# Editing a nanobody against a Flavobacteriales protein

The starting design was a 120-residue nanobody directed at a Fibrobacter succinogenes major paralogous domain-containing protein from a Flavobacteriales bacterium. All structures and binding effects here were computed, and none was tested experimentally.

Target: MRKTLLGFIAIGLFVFVGCKKDNESSNQLTSNDKPIDADGNVYKSVIIGEQEWMAENLRTTKYSDGTVIPNVESNTQWENLHTGAWSQYENDSQYDSIYGKLYNFYAVNKGNLCPTGWHVPSDEEWIELTDFLATNGHSGSEALALKSTSGWIDDGNGTDDYGWNGLPGGYRDIEGPFSDVGESGNWWSSSQEDGFNAWYRGLYNYDDKVDIYGCVKQYGFSVRCVRD

Starting nanobody: QVQLQESGGGLVQAGGSLRLSCAASGRTDSVKIMAWFRQTPGKEREFVAAIIVKSGMTLYADSVKGRLTISRGNAKNTVSLQMNVLKPDDTAVYYCAASTDGSNREYDYWGQGTQVTVSS

Backbone model:
């Protein structure tokens, strides 16, 4: 069947030359260091399985090297972008502290959008998260375990079993309008599908599963970072 | 379990427009993504456009962006492909496809196709 892919792990060298990290010193420094972006915003984080995730959506206006990311409020300018930009929902700053910012994929693809020591999760890192949830009692209900306990309309709140605190920040359409605050949360993966499209994850008020989609790079979505 | 029926194909002059439609029936509650593919004789099917049923979010092949637009149709479980500024290279059989697992790489269900012919 076309739906049944035999996932082959190519026989590969999985032994890393991991001389980079001395565990004790690194762990002490990193366990005490919260993620801080180039604007000075400090983020909460949680450990889920073998990963450390930000428990808040990214809200930086700068790449980690200090370069400014434009705020593009005009719908027409947003639609024509092929470079990184951020928005806040309905161009209204009251949403920023709750939902963070929305970024087009071009900001993600710069490679330094997340705080130093953190990165936008790849498709494989997203799959690792959902596989952990599935094997820890949430098979078929992974989104329920990730969604925040408040903020979702129509009784859509989750259980937030791990503190991931998935908030329904909606999205910005390719044509520029905003939609779905309270109804959906959408997060970029760092993984591209092709030259025009990239992967993201969707959570919805009416659904207990994490949906995996590709879409055009001009959409504005939330970003969550994972530690290196 | 999901049936897909395309309509709206035909003959059109270069520079013209057509609107294709695809209606889903059967277990349509399982459909997460609807898409258009096209196939020229002797070639593999190529992706054209897709829409996520829940959200209306879209994706396009690079070769068609700005000319072809996928949208939800007026009727329940229907999607449309608006095709503008058509070129002879757009001549193909256009297939509707549906995905039930959220992947835009693998499609479970396919329509029979509708012919689009663009004359110079």
């Amino acid at each position: 069947m076309r739906k049944t892919l035999l996932g082959f792990i190519a026989i590969g060298l999985f032994v890393f030359v991991g001389c980079k990290k001395d565990n004790e010193s690194s762990n002490q420094l990193t366990s005490n260091d919260k993620p801080i972006d180039a604007d000075g915003n400090v983020y909460k984080s949680v450990i889920i399985g073998e990963q450390e995730w930000m428990a808040e959506n990214l809200r930086t206006t700068k790449y980690s090297d200090g370069t400014v990311i434009p705020n593009v409020e005009s719908n027409t300018q947003w639609e024509n972008l092929h470079t990184g930009a951020w928005s806040q929902y309905e161009n209204d700053s009251q949403y920023d502290s709750i939902y963070g910012k929305l970024y087009n994929f071009y900001a993600v693809n710069k490679g330094n959008l997340c705080p130093t020591g953190w990165h936008v999760p790849s498709d494989e890192e997203w799959i690792e998260l959902t596989d952990f949830l599935a094997t820890n009692g949430h098979s078929g209900s992974e989104a329920l375990a990730l969604k925040s306990t408040s903020g979702w309309i129509d009784d859509g709140n989750g259980t937030d079993d791990y503190g991931w605190n998935g908030l329904p920040g909606g999205y910005r359409d390719i044509e520029g309008p905003f939609s779905d605050v309270g109804e959906s949360g959408n997060w970029w993966s760092s993984s591209q599908e092709d030259g025009f499209n990239a992967w993201y994850r969707g959570l919805y008020n009416y659904d207990d599963k994490v949906d995996i989609y590709g879409c055009v790079k001009q959409y504005g979505f939330s970003v969550r970072c994972v530690r290196d | 379990q999901v049936q897909l029926q395309e309509s709206g194909g035909g003959l059109v002059q270069a520079g013209g427009s057509l609107r294709l439609s695809c209606a889903a029936s059967g277990r349509t509650d399982s459909v997460k993504i609807m898409a258009w593919f096209r196939q020229t004789p002797g070639k593999e099917r190529e992706f054209v456009a897709a829409i996520i049923v829940k959200s209306g979010m879209t994706l396009y092949a690079d070769s068609v962006k700005g000319r072809l637009t996928i949208s939800r149709g007026n009727a329940k479980n229907t999607v449309s492909l608006q095709m503008n500024v058509l070129k002879p290279d757009d001549t193909a059989v256009y297939y509707c496809a549906a995905s039930t697992d959220g992947s835009n790489r693998e499609y479970d269900y396919w329509g029979q196709g509708t012919q689009v012919t663009v004359s110079s």

Numbering is sequential along each chain and follows no antibody scheme. The nanobody's CDR2 loop lay against the target's tyrosines, with binder M57 among Y171, Y200, Y219 and F221. CDR1 touched target D211 and Y213, while CDR3 reached target E193 and W199. Each step edited the parent sequence, meaning the best design so far.

## Step 1: G to Y at position 102, R to L at position 105

Binder G102 grazed target I212 and Y213, and R105 rested on target W199. The predicted effect on binding was detrimental, so the parent sequence stayed. The variant had no reliable pose, leaving no contacts to explain the loss.

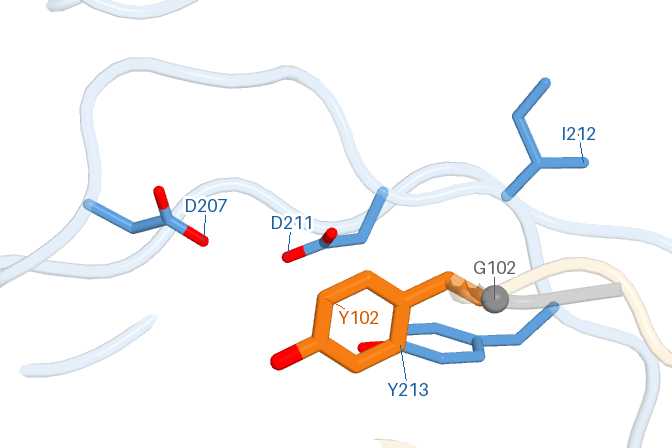
G to Y at position 102, overlaid on the parent's pose, with the old residue gray, the new orange, and target D207, D211, I212 and Y213 blue. The close-ups each come from a single predicted structure, whose polar contacts are dashed; only those that persist from model to model count as bonds in the text.

## Step 2: I to Q at position 52

Binder I52 lay against target Y200 and Y213. For this edit, predicted binding was far higher, and Q52 was carried forward.

Glutamine kept both contacts and hydrogen-bonded to Y200, suggesting that an amide suited these partly polar side chains. The pose also shifted, adding a backbone hydrogen bond between binder G102 and target G214 and a salt bridge between binder K65 and target E79.

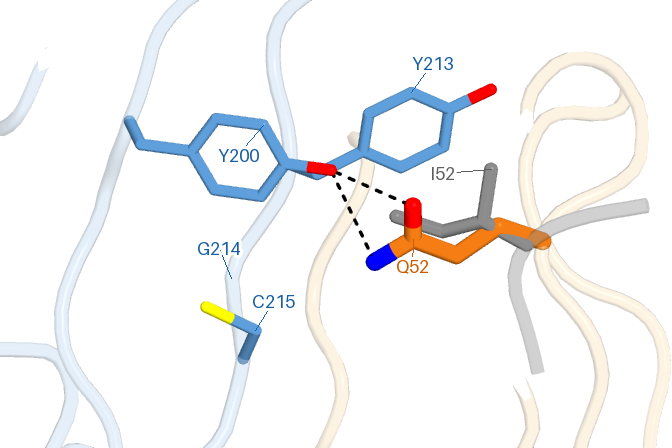
I to Q at position 52, near target Y200 and Y213.

## Step 3: D to E at position 101, G to Y at position 102

Binder D101 lightly touched target W199 and I212, while G102 bonded to target G214. The model expected binding to fall sharply, and both edits were dropped. No dependable pose emerged, perhaps because tyrosine obstructed the close approach of the backbones.

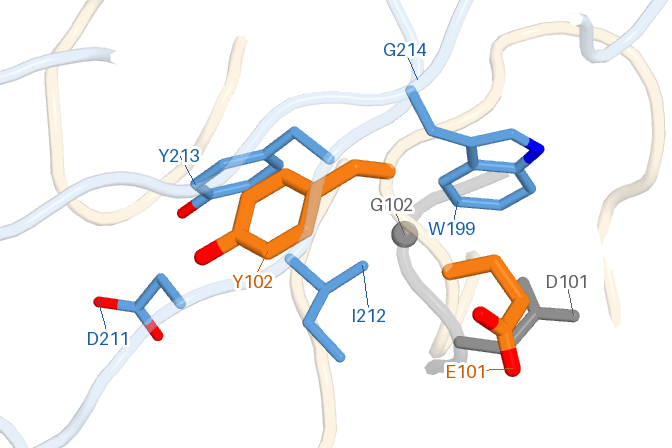
D to E at position 101 and G to Y at position 102, overlaid near target W199 and G214.

## Step 4: G to A at position 102, S to G at position 103

Binder G102 and S103 hydrogen-bonded to target G214 and E193, respectively. According to the prediction, the variant bound far worse than the parent sequence, which was retained.

Both bonds vanished in a shifted pose, with alanine against target D211 and Y213. Even a methyl group may have displaced the loop, though losing the serine hydroxyl could also have mattered.

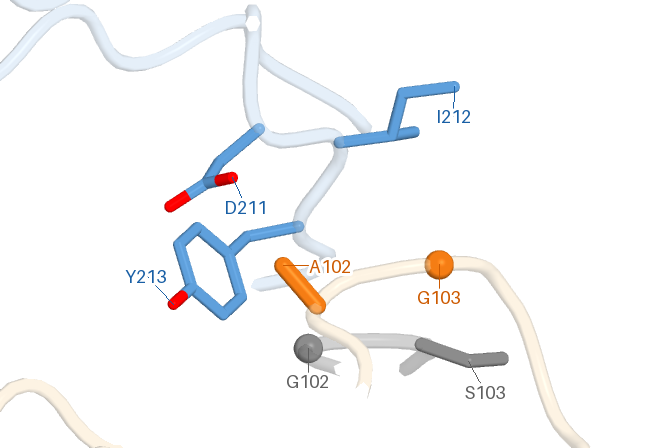
G to A at position 102 and S to G at position 103, overlaid near target D211, I212 and Y213.

## Step 5: K to G at position 54, S to P at position 55

Binder K54 formed salt bridges with target D207 and D211 and backbone hydrogen bonds to Y206 and Y213. Binder S55 touched target Y204. The variant's predicted grip was tighter than before, and both edits joined the parent sequence.

Glycine kept only the Y206 bond, while proline lay against both Y204 and Y213. A stiffer turn facing aromatic rings may have outweighed the lost salt bridges, although neither edit was tested alone.

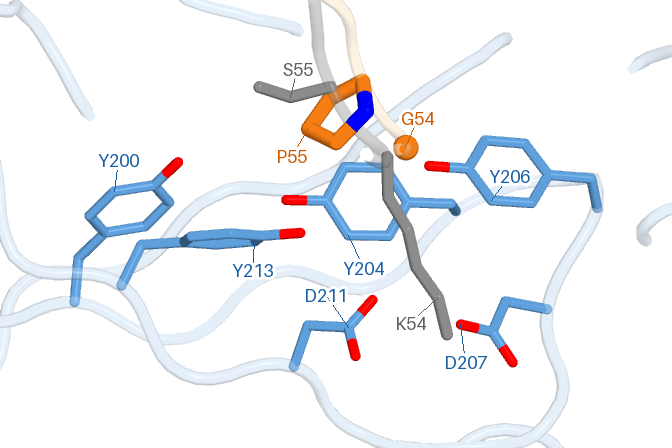
K to G at position 54 and S to P at position 55, near target Y204, Y206 and Y213.

## Step 6: Q to N at position 52, P to S at position 55

Binder Q52 bonded to target Y200, and P55 rested on target Y204 and Y213. Following these edits, the modeled complex was much less stable, so neither was kept.

Asparagine bonded to Y204 and Y213 instead, serine's backbone bonded to target Y171, and CDR3 lost contacts with target E193 and N197. The new bonds apparently could not replace what was lost.

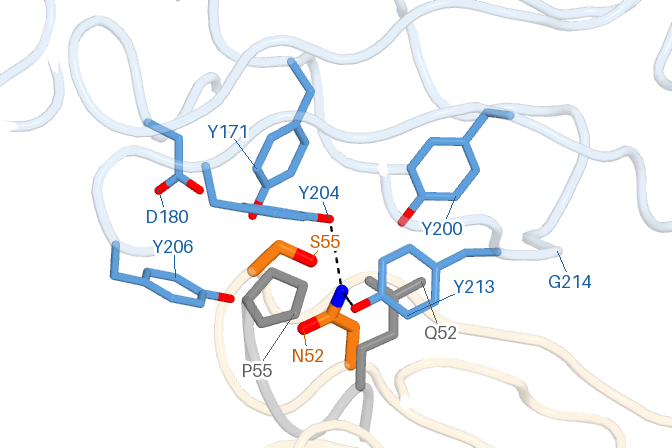
Q to N at position 52 and P to S at position 55, near target Y171, Y200, Y204 and Y213.

## Step 7: Q to N at position 52, N to T at position 104

Binder Q52 bonded to target Y200, and N104 to target E193 and N197. The computed effect on binding was strongly detrimental, and the pair was discarded.

In a shifted pose, N52 reached Y200, while threonine added a bond to E193 but lacked the one to N197. Both N52 variants fared poorly, hinting that glutamine's extra length mattered.

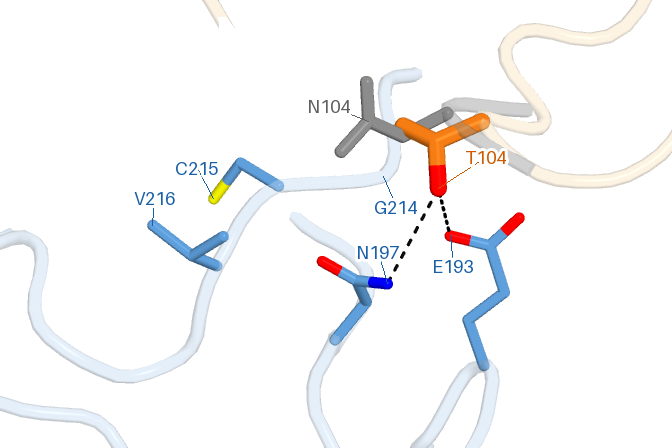
N to T at position 104, near target E193 and N197.

## Step 8: L to F at position 59, N to L at position 104

Binder L59 touched target V216, while N104 bonded to target E193 and N197 and lay against G214. For this pair, predicted binding was higher, and both edits were carried forward.

Phenylalanine stayed on V216. Leucine kept the backbone bond to E193 and nestled against target N197, G214 and C215, suggesting that nonpolar packing could replace a side-chain hydrogen bond here.

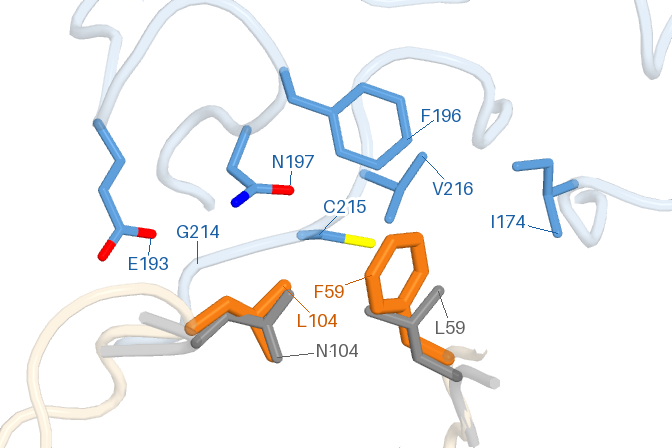
L to F at position 59 and N to L at position 104, near target N197, C215 and V216.

## Step 9: F to M at position 59, G to F at position 102

Binder F59 touched target V216, and G102 bonded to target G214. The model expected binding to fall steeply, so the parent sequence stood. The variant could not be placed reliably, possibly because a ring did not fit at position 102.

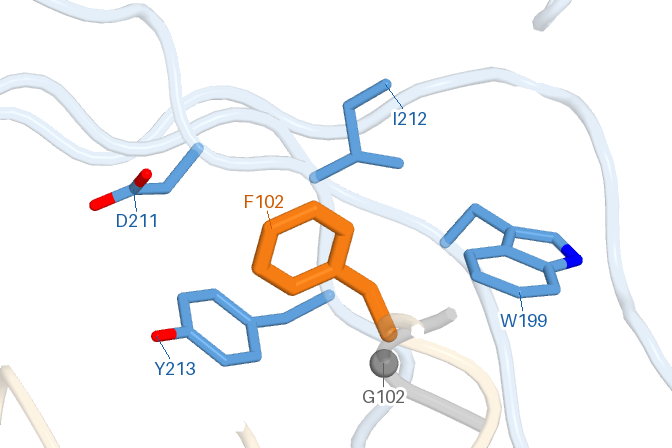
G to F at position 102, near target W199, I212 and Y213.

## Step 10: P to L at position 55

Binder P55 lay against target Y204 and Y213. According to the prediction, the variant bound far worse than the parent sequence, and proline stayed.

Leucine touched Y204 and made a backbone bond to target Y206, but lost Y213. This lone edit suggested that proline's compact, rigid ring mattered more than hydrophobicity alone.

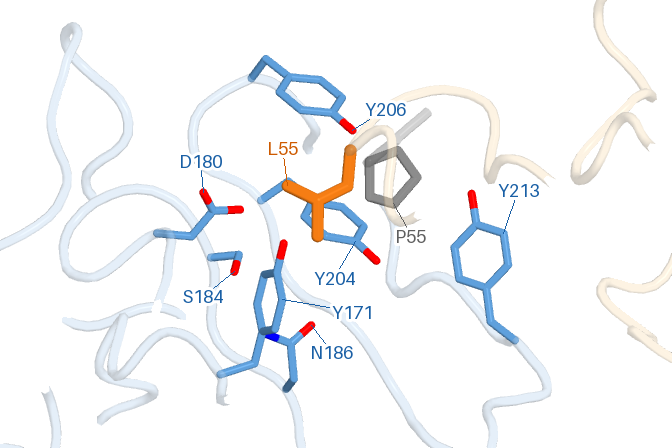
P to L at position 55, near target Y204, Y206 and Y213.

## Step 11: L to S at position 104

Binder L104 covered target N197, G214 and C215. The variant's modeled grip was looser than before, so leucine was retained.

Serine added hydrogen bonds to target E193 and N197 but no longer packed against N197 or C215. Polar groups must give up water to bond, so leucine's packing was probably worth more.

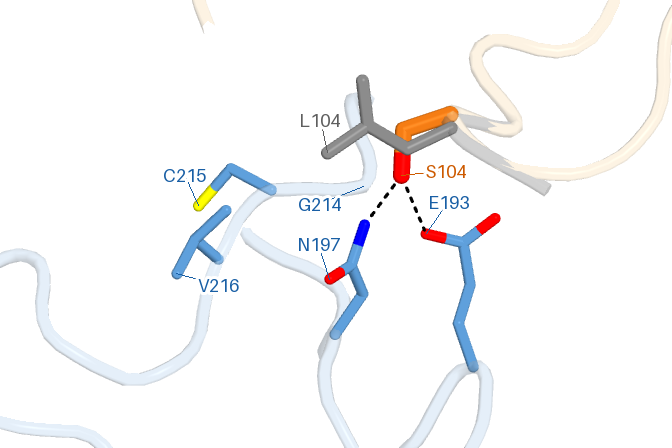
L to S at position 104, near target E193, N197 and C215.

## Step 12: S to I at position 103, E to D at position 106

Binder S103 bonded to target E193 and touched W199, while binder E106 only brushed E193. Following these edits, the predicted complex was far less stable, and both were dropped.

Isoleucine touched both target residues without the hydrogen bond, and aspartate made no lasting contact. Binder L104 also lost its E193 bond, so the loop had plausibly lost an anchor.

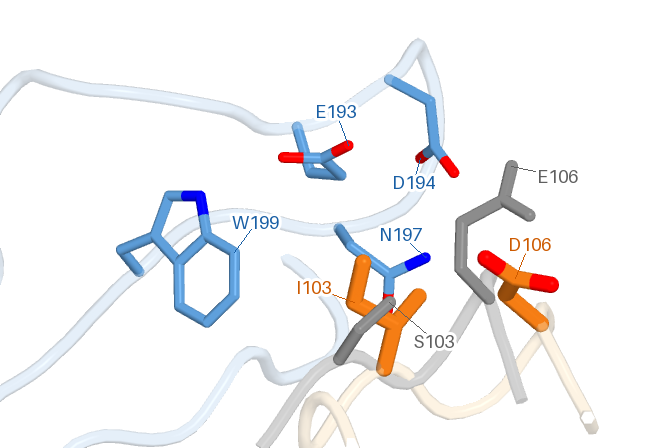
S to I at position 103 and E to D at position 106, near target E193 and W199.

## Step 13: G to F at position 102, L to G at position 104

Binder G102 bonded to target G214, and L104 covered target N197, G214 and C215. The predicted effect on binding was severely detrimental, leaving the parent sequence unchanged. With no trustworthy pose, crowding at 102 and lost packing at 104 remained only possible explanations.

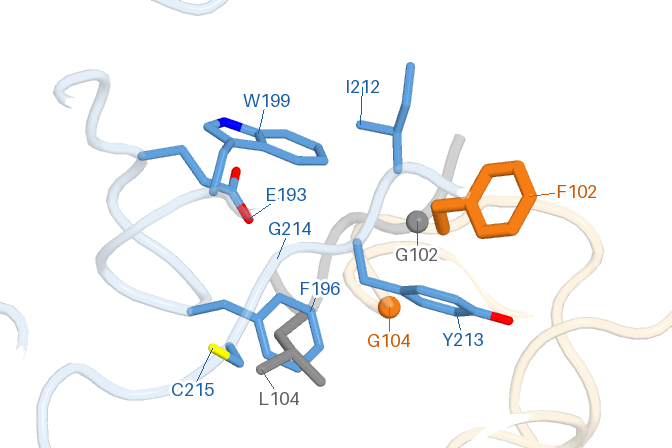
G to F at position 102 and L to G at position 104, near target G214 and C215.

## Step 14: T to N at position 58

Binder T58 bonded through its backbone to target Y219. For this edit, predicted binding was about steady, and threonine stayed. Asparagine made the same bond, which presumably depended little on the side chain.

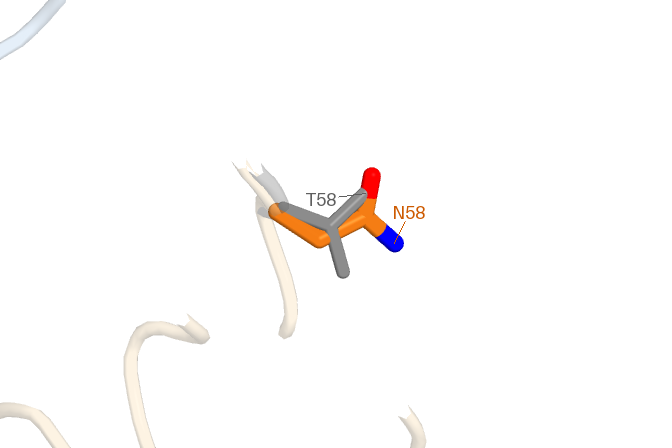
T to N at position 58, with no target residue close enough to draw.

## Step 15: G to F at position 54, S to T at position 103

Binder G54 bonded to target Y206, and S103 contacted target E193 and W199. The model expected binding to fall greatly, so neither edit was kept.

Threonine preserved serine's contacts. Phenylalanine lay on Y206 and moved its backbone bond to target Y213, which binder P55 no longer touched. The bulky ring was the likelier cause, though it was not isolated.

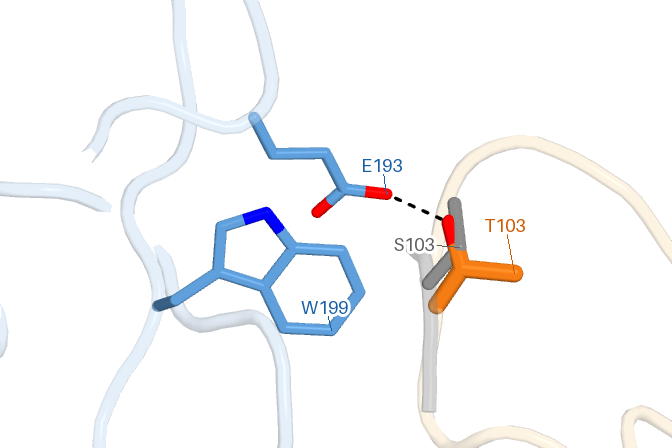
S to T at position 103, near target E193 and W199.

## Step 16: P to L at position 55, G to R at position 102

Binder P55 rested on target Y204 and Y213, and G102 bonded to target G214. According to the prediction, the variant bound far worse than the parent sequence, and it was discarded. Its pose was uncertain. Leucine had already been unfavorable alone, and arginine may have added crowding.

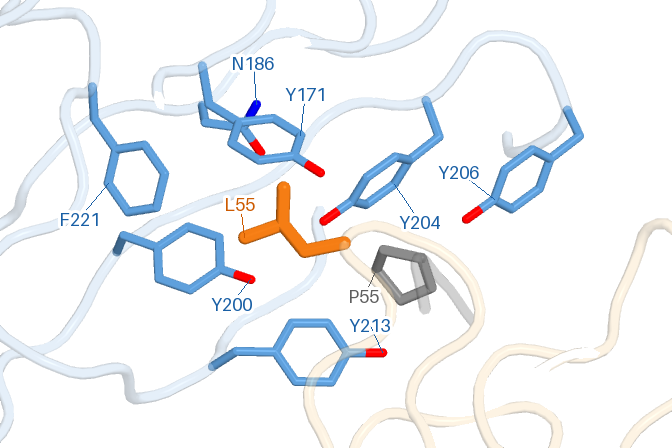
P to L at position 55, near target Y204 and Y213.

## The resulting design and the target's preferences

The best design came from step 8 and carried Q52, G54, P55, F59 and L104. It was predicted to bind far better than the start, with a confidently modeled interface.

Final nanobody: QVQLQESGGGLVQAGGSLRLSCAASGRTDSVKIMAWFRQTPGKEREFVAAIQVGPGMTFYADSVKGRLTISRGNAKNTVSLQMNVLKPDDTAVYYCAASTDGSLREYDYWGQGTQVTVSS

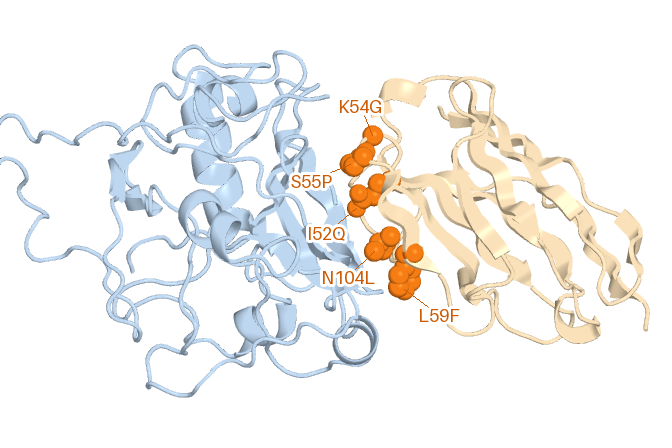
The final complex, with the target pale blue, the binder pale orange and the changed side chains as orange spheres.

In CDR2, the predictions favored a glutamine at 52 reaching target Y200, and a compact glycine and proline at 54 and 55 against target Y204, Y206 and Y213. Binder M57, never edited, sat in an aromatic cluster. A hydrophobic residue at 59 covered target V216, though phenylalanine's own benefit was not isolated, and position 58 tolerated asparagine.

In CDR3, they favored glycine at 102 against the backbone of target G214, serine at 103 bonding to target E193, and leucine at 104 for packing. They argued against leucine at 55 and serine at 104. On the evidence of paired edits only, they also disfavored shortening 52, placing a ring at 54, removing the hydroxyl at 103, and every replacement tried for G102.